Side-chain replacements in a nanobody against a Kairosalinivirus tail assembly chaperone

The target is the tail assembly chaperone from Kairosalinivirus.

Target sequence: MADYEIQGYEFNLVPRTKANIDSVQSIIEDNEEKRRKMIQFVQDLAEDKDDPTDLDTDEAEAKAKEELGYAEVMNQWELRRAIFKEALSGPTDQLDMEQVTWDQLEEVRTDFLPPSMRYLDVLDAS

Starting nanobody, numbered sequentially along the chain: DVQLVESGGGLVQPGGSLRLSCAASESVFIVSNLAWYRQGPGEQRELVAVISVNGTTRYADSVKGRFTISRDNAKNMVYLLMSNLRPEDTAVYYCNRYRKEPWGQGTQVTVSS

Modelled complex:
């Protein structure tokens, strides 16, 4: 019996091996690093201003993308779609992703990576 | 299409407190100076508070010491904690990028006994 049926296709969670957990968590951690780098770059530009609120943040973002080699920062939908595709075994490439709902994305994310499991990756850092 | 959602407004007694929240569809917030504005009945929209991308804050004189703007970049949230509210604080409150368009629907705050 499949864990999910979506748009007529059947899917299962990939096994929660260390490798699969690490793969999904690396999507999250890589995106957070890109966010931090983008924010730090724009904050550094703001510190050069007499009044930081005078910084044109559209121009600052454009400079940041150019300097960082276009660090794509996924929004909450894009991040969940990336996790969804990585956490499922099955034909995700057959799905109309525009019709996959927020609730479906969130269910898969929380089923695969409940908050309690993120703690375990930190213990391996030594 | 407007991707800013203000919430947390309501009816409150004079002297009361209220926290407004603003969520954005993301990438807008991570590198933006963010602000709260308000518009009372028959009045022009006015700046209430701004928080820069590096956390520097500024407030309108009418709200200094009573209101606190803050941001949570991890959650793409901006907050306005309003304390010691007065009837003249009654307005529709808007969250936006500082000096940018477009505007959302806002959230109504009414201070009345």

None of these binders has been made or assayed, and every structure and outcome described is a computed prediction.

The N54I mutant, in CDR2, is superior to the starting design by the score. Asn54 lies against the target's Gln43, Ala46 and Pro52, and isoleucine keeps these contacts while also reaching Glu47. A nonpolar side chain plausibly suits the alanine and proline surfaces. Elsewhere, the backbone of the binder's Val31 gains a hydrogen bond to target Thr57, while that of Val53 loses one to Gln43. This mutant becomes the working design.

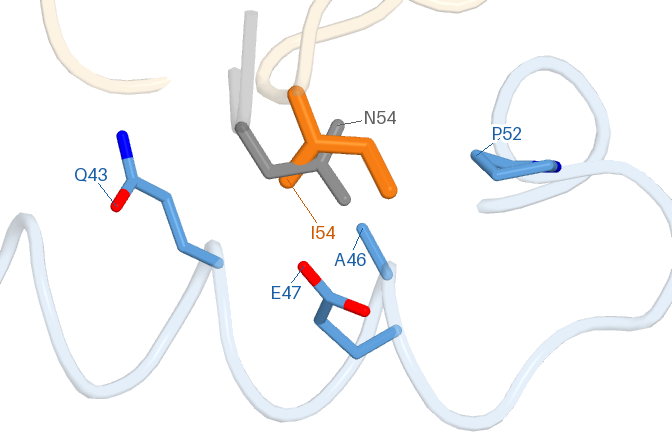
N54I beside target Gln43, Ala46, Glu47 and Pro52, with the old side chain in gray, the new one in orange and target residues in blue. These views use one predicted model apiece and draw its polar contacts as dashes; the text goes by what most predictions agree on, which may be fewer bonds.

S52L, also in CDR2, is inferior by a wide margin. Ser52 sits against the target's Pro52 and Thr53, and with leucine there the complex cannot be modelled reliably. The larger side chain may not fit so close to the target. Serine stays.

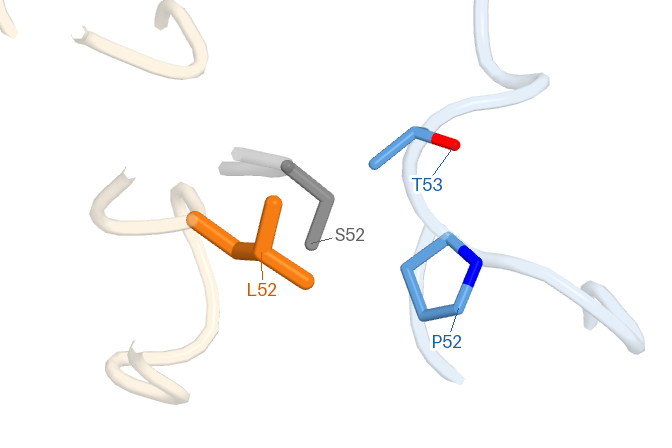
S52L with target Pro52 and Thr53.

The CDR1 replacement N33H leaves the score essentially level. Asn33 hydrogen-bonds to the target backbone at Thr53 and Leu55. Histidine bonds instead to the backbone at Pro52 and Leu55 and rests against Thr53 and Thr57, while the binder's Ser52 loses contact with Thr53. The exchange appears to be an even one, and the working design keeps Asn33.

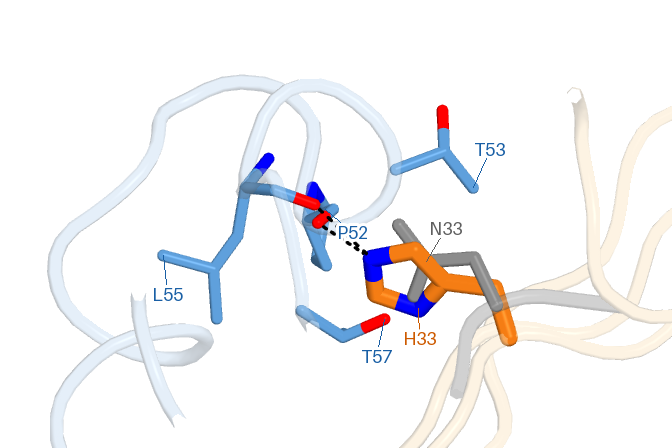
N33H with target Pro52, Thr53, Leu55 and Thr57.

By the score, S27P/V31W/N33H/I54N is superior to the working design. In CDR1, Ser27 has no consistent partner, whereas proline meets the target's Val73 and Asn75. Val31 touches target Val42 and bonds through its backbone to Thr57. Tryptophan gives up that bond but spreads across Met38, Ile39, Val42, Glu61 and Val73, a largely hydrophobic patch suited to a broad ring. His33 repeats its earlier contacts, and the restored Asn54 touches only Pro52.

Elsewhere in the binder, Glu26 gains a hydrogen bond to target Asn75 and Val53 recovers its bond to Gln43, while Ser52 and Thr56 loosen from the target. Since histidine alone makes no difference and isoleucine previously outperforms asparagine, Pro27 and Trp31 are the likelier sources of the gain, though neither is isolated here. All four replacements enter the working design.

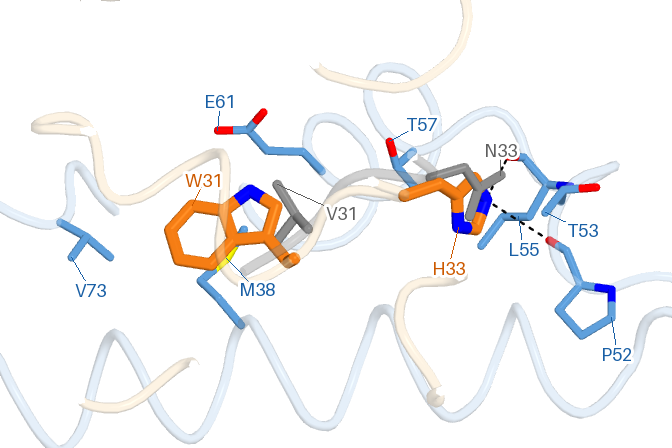
V31W and N33H with target Met38, Pro52, Thr53, Leu55, Thr57, Glu61 and Val73.

R97N, in CDR3, gives a mutant that is inferior by the score. Arg97 forms a salt bridge with the target's Asp58, whereas the shorter, neutral asparagine finds no lasting partner. The binder's Lys100 also loses its salt bridge to Asp56. Weaker charge pairing with this acidic stretch probably explains the decline, and arginine is retained.

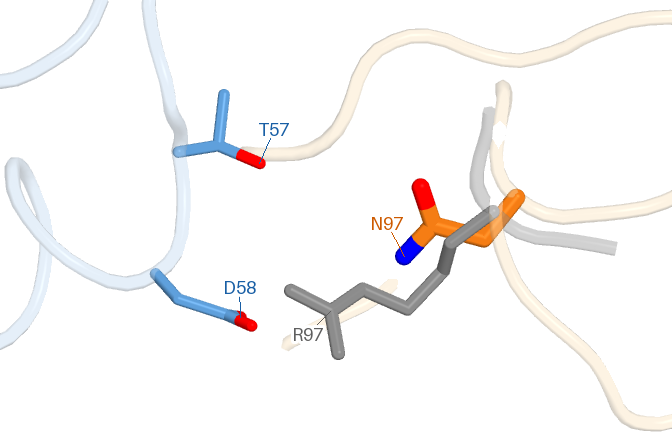
R97N with target Thr57 and Asp58.

With P27V the mutant is markedly inferior. Valine leaves the target's Val73 and Asn75, where proline rests, and contacts Arg35 instead. The neighboring binder residue Glu26 loses its hydrogen bond to Asn75. Proline restricts the backbone and may hold this part of CDR1 in position, so the working design keeps it.

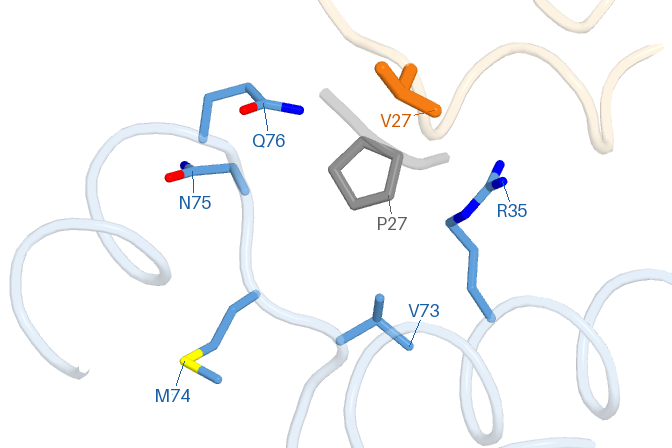
P27V with target Arg35, Val73, Met74, Asn75 and Gln76.

The score places W31Y/H33S/V50Q/V53S far below the working design, and no dependable bound arrangement emerges. The replacements shrink the ring on the target's hydrophobic patch, remove histidine's contacts from Pro52 to Thr57, put glutamine where valine grazes Thr53, and substitute serine for the valine lying against Val42 and Gln43. Lost nonpolar surface is a reasonable suspect, but no single replacement can be blamed. None is kept.

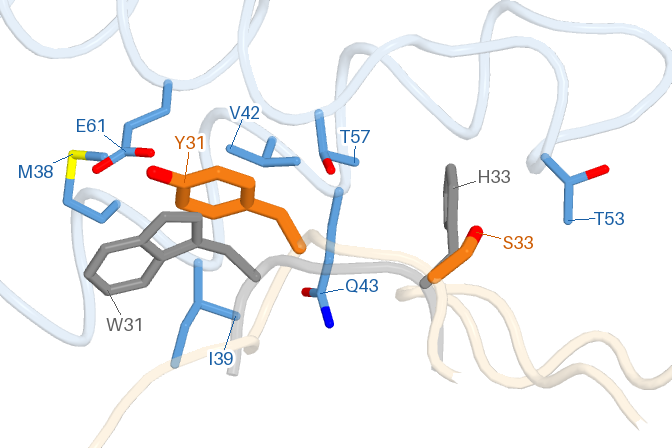
W31Y and H33S, laid onto the earlier design's pose, with target Met38, Ile39, Val42, Gln43, Thr53, Thr57 and Glu61.

S32P proves strongly inferior by the score. Ser32 only brushes the target's Thr57, yet the proline mutant has no reliably predicted placement. Proline removes a backbone NH and limits the loop's shape, which could disturb the binder's adjacent Trp31 and His33. The working design is unchanged.

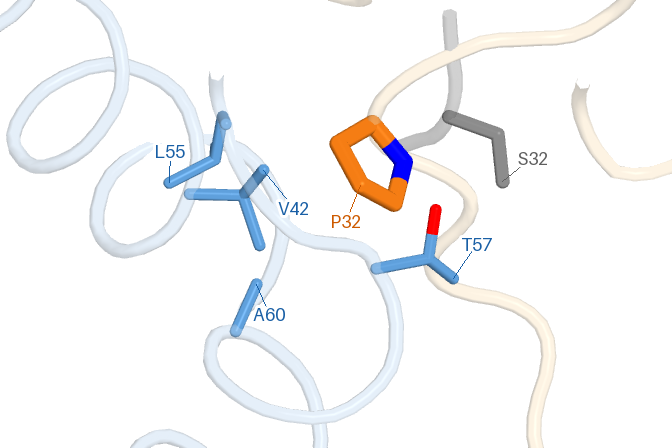
S32P with target Val42, Leu55, Thr57 and Ala60.

For I30R, in CDR1, the result is inferior by the score. Ile30 contacts the target's Ile39. Arginine keeps that contact, reaches Arg35 and Ser126, and hydrogen-bonds to the backbone of Ala125, while the binder's Trp31 gains a bond to Glu61. However, it also places a positive charge next to target Arg35, and repulsion may outweigh the additions. It is not adopted.

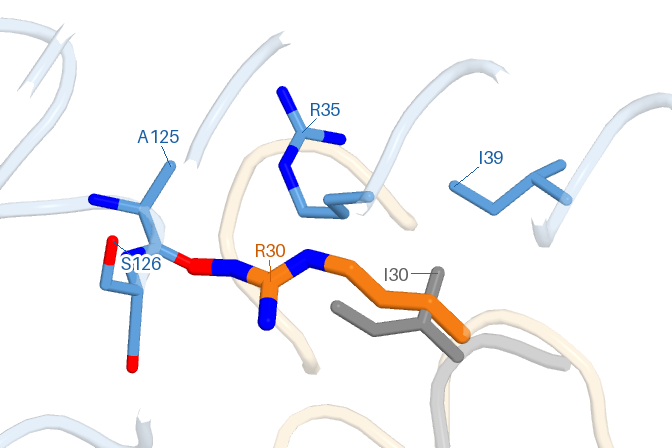
I30R with target Arg35, Ile39, Ala125 and Ser126.

The S52F mutant is far inferior to the working design. Phenylalanine presses against the target's Pro52 and Thr53, which serine now only skims. Despite new contacts at the binder's Ser25 and Ile30, His33 loses its contact with target Thr53, Arg58 its hydrogen bond to the same residue, and Val53 its packing against Gln43. As with leucine, bulk here seems to be poorly accommodated, and Ser52 remains.

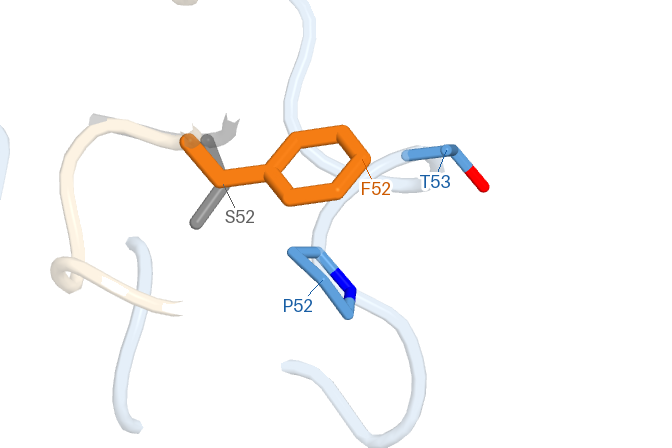
S52F with target Pro52 and Thr53.

P27Y also yields a much inferior score. Tyrosine retains proline's contact with the target's Val73 but not with Asn75. The binder's Glu26 again loses its bond to Asn75, and Val53 no longer lies against Gln43. Together with the valine result, this suggests that proline's shape matters more than hydrophobic surface alone. Pro27 is kept.

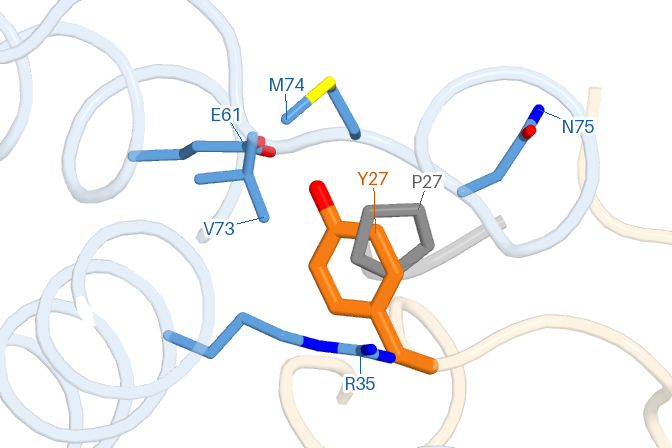
P27Y with target Arg35, Glu61, Val73, Met74 and Asn75.

By the score, S32Q is inferior. Glutamine turns serine's marginal contact with the target's Thr57 into a hydrogen bond. The binder's Trp31 gains a bond to Glu61, and Ser52 and Thr56 settle against Pro52, but Pro27 parts from Val73. These mostly added contacts do not readily explain the decline. The replacement is dropped.

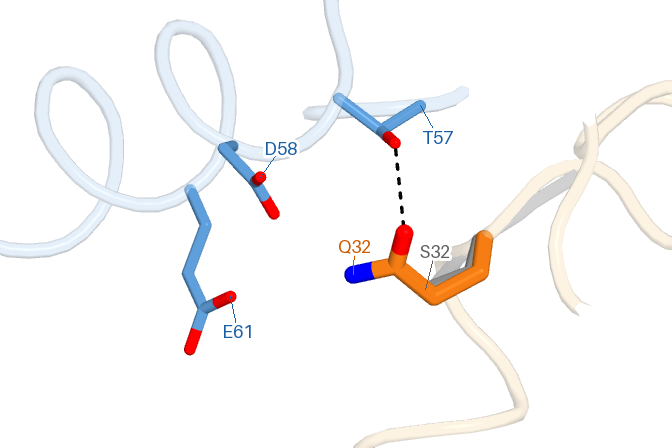
S32Q with target Thr57, Asp58 and Glu61.

S32G likewise produces an inferior mutant. Glycine has as little contact with the target's Thr57 as serine does, but the binder shifts on the target. Pro27 moves from Val73 and Asn75 to target Trp102, and Glu26 loses its bond to Asn75. Added flexibility may unsettle CDR1, implying that Ser32 serves the loop's shape more than any direct contact. Serine is retained.

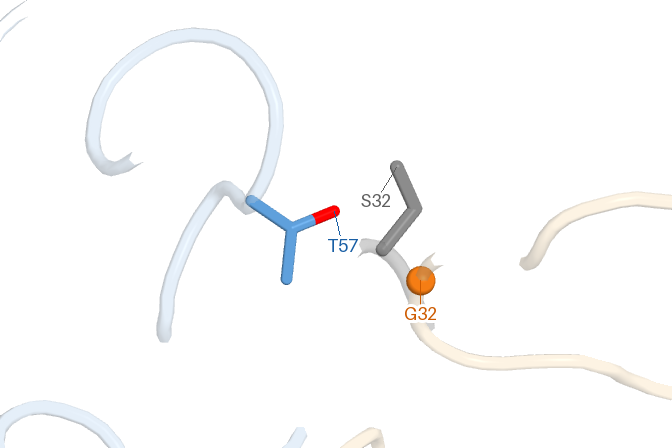
S32G with target Thr57.

R97H is inferior by the score, and substantially so. Histidine, shorter than arginine and mostly uncharged, loses the salt bridge to the target's Asp58 and forms nothing stable in its place. The binder shifts, with Glu26 and Pro27 losing their usual partners and Phe29 meeting target Arg35 and Val73. As with asparagine, the missing charge pair is the probable cause. Arg97 stays in the working design.

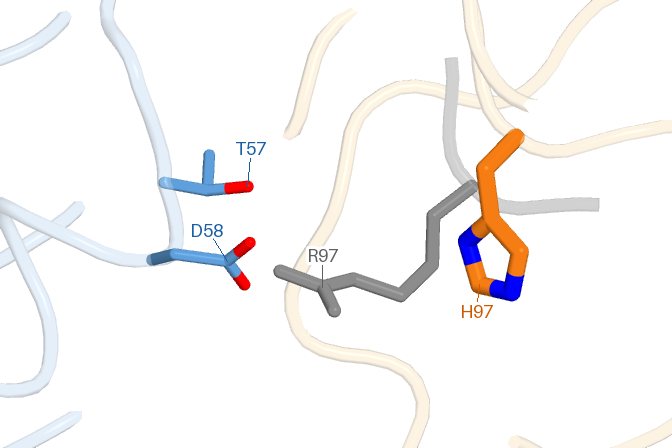
R97H with target Thr57 and Asp58.

The H33Y mutant scores as greatly inferior. His33 bonds to the target backbone at Pro52 and Leu55 and fits against Thr53 and Thr57, but with tyrosine the predicted complex is too uncertain to interpret. Asparagine and histidine can both donate hydrogen bonds at short reach, whereas tyrosine is probably too long for the space. Histidine remains.

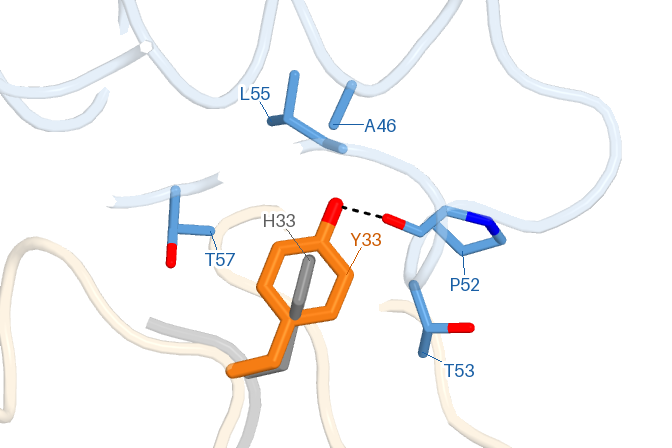
H33Y with target Ala46, Pro52, Thr53, Leu55 and Thr57.

Combining S52R/N54G/T56N/Y98G gives a far inferior score, with no trustworthy model of the complex. Beforehand, the three CDR2 residues touch or skim the target's Pro52, and Tyr98 in CDR3 rests against Thr53. A large residue at binder position 52 is again suspect, but losing the tyrosine ring or loosening CDR2 with glycine could also contribute. The whole set is discarded.

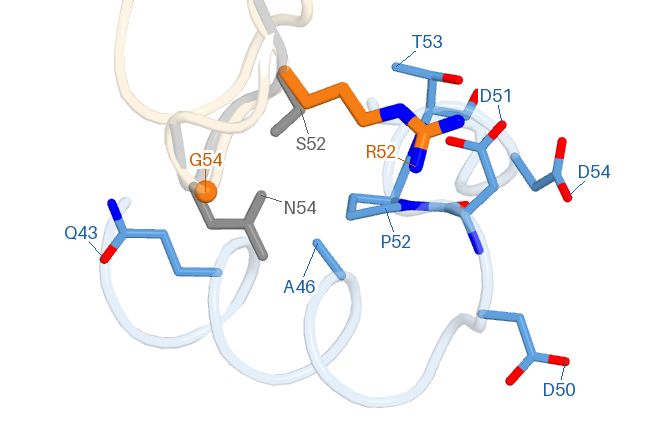
N54G and S52R, laid onto the earlier design's pose, with target Gln43, Ala46, Asp50, Asp51, Pro52, Thr53 and Asp54.

The S32T/V50T/T56V/Y98H mutant is sharply inferior by the score. Relative to the residues they replace, Thr32 adds a hydrogen bond to target Thr57 and Val56 sits more firmly against Pro52. Thr50 still only grazes target Thr53, and His98 preserves tyrosine's contact with it. However, the binder's Glu26 and Arg58 lose their hydrogen bonds to Asn75 and Thr53, respectively. Those losses may matter, though they cannot be traced to one replacement, and none is carried forward.

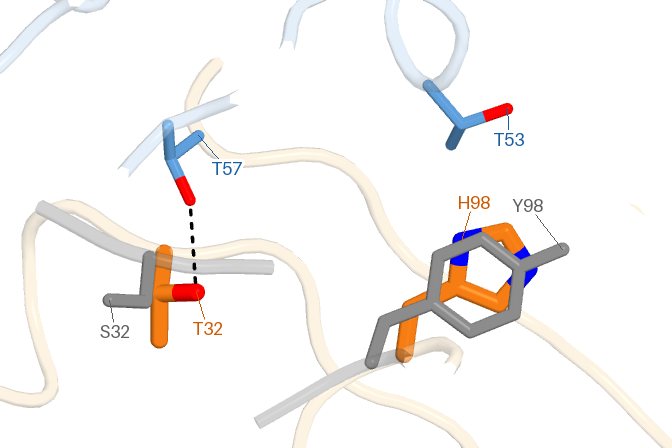
Y98H and S32T with target Thr53 and Thr57.

With I30N, the mutant is superior by the score. Asparagine preserves isoleucine's contact with the target's Ile39 and also lies against Arg35, forming a hydrogen bond with it. The binder's Trp31 gains a bond to Glu61, but this also appears in the inferior I30R mutant. The likelier advantage is therefore a neutral amide that can pair with Arg35 without repelling it. Asn30 joins the working design.

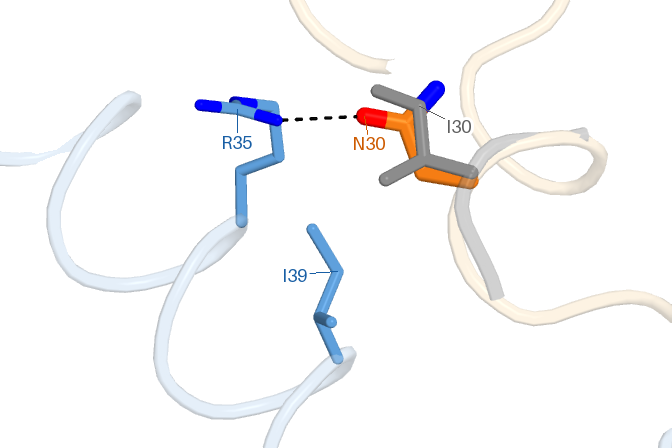
I30N with target Arg35 and Ile39.

This mutant is the best design overall, far superior to the start by the score and with a confidently predicted interface. It differs from the start by S27P/I30N/V31W/N33H, all in CDR1.

Final sequence: DVQLVESGGGLVQPGGSLRLSCAASEPVFNWSHLAWYRQGPGEQRELVAVISVNGTTRYADSVKGRFTISRDNAKNMVYLLMSNLRPEDTAVYYCNRYRKEPWGQGTQVTVSS

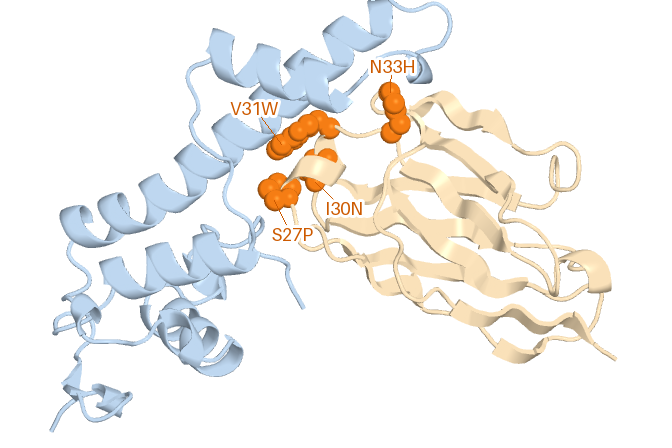
The whole final complex, with the target in pale blue, the binder in pale orange and side chains that differ from the start as orange spheres.

The predictions favor a binder whose CDR1 covers the target's helical surface and adjoining loops. Proline at position 27 lies against target Val73 and Asn75 and appears to support the hydrogen bond from Glu26. Position 30 favors a neutral hydrogen-bonding partner for target Arg35. Tryptophan at 31 spans the Met38, Ile39, Val42 and Val73 patch and bonds to Glu61, although its contribution is not isolated. Position 33 accepts a compact donor to the target backbone, with histidine and asparagine about equal where compared directly.

Beyond CDR1, the favored design keeps Val53 against target Val42 and Gln43, Arg58 and Tyr98 at Thr53, and the positive Arg97 and Lys100 at Asp58. Position 54 works with asparagine, while isoleucine helps in the starting background. The predictions disfavor bulk at 52, tyrosine at 33, a positive charge at 30, loss of the charge at 97, and each tested substitute for Pro27 or Ser32. Added contacts alone do not ensure better predicted binding, particularly when existing ones are lost in exchange.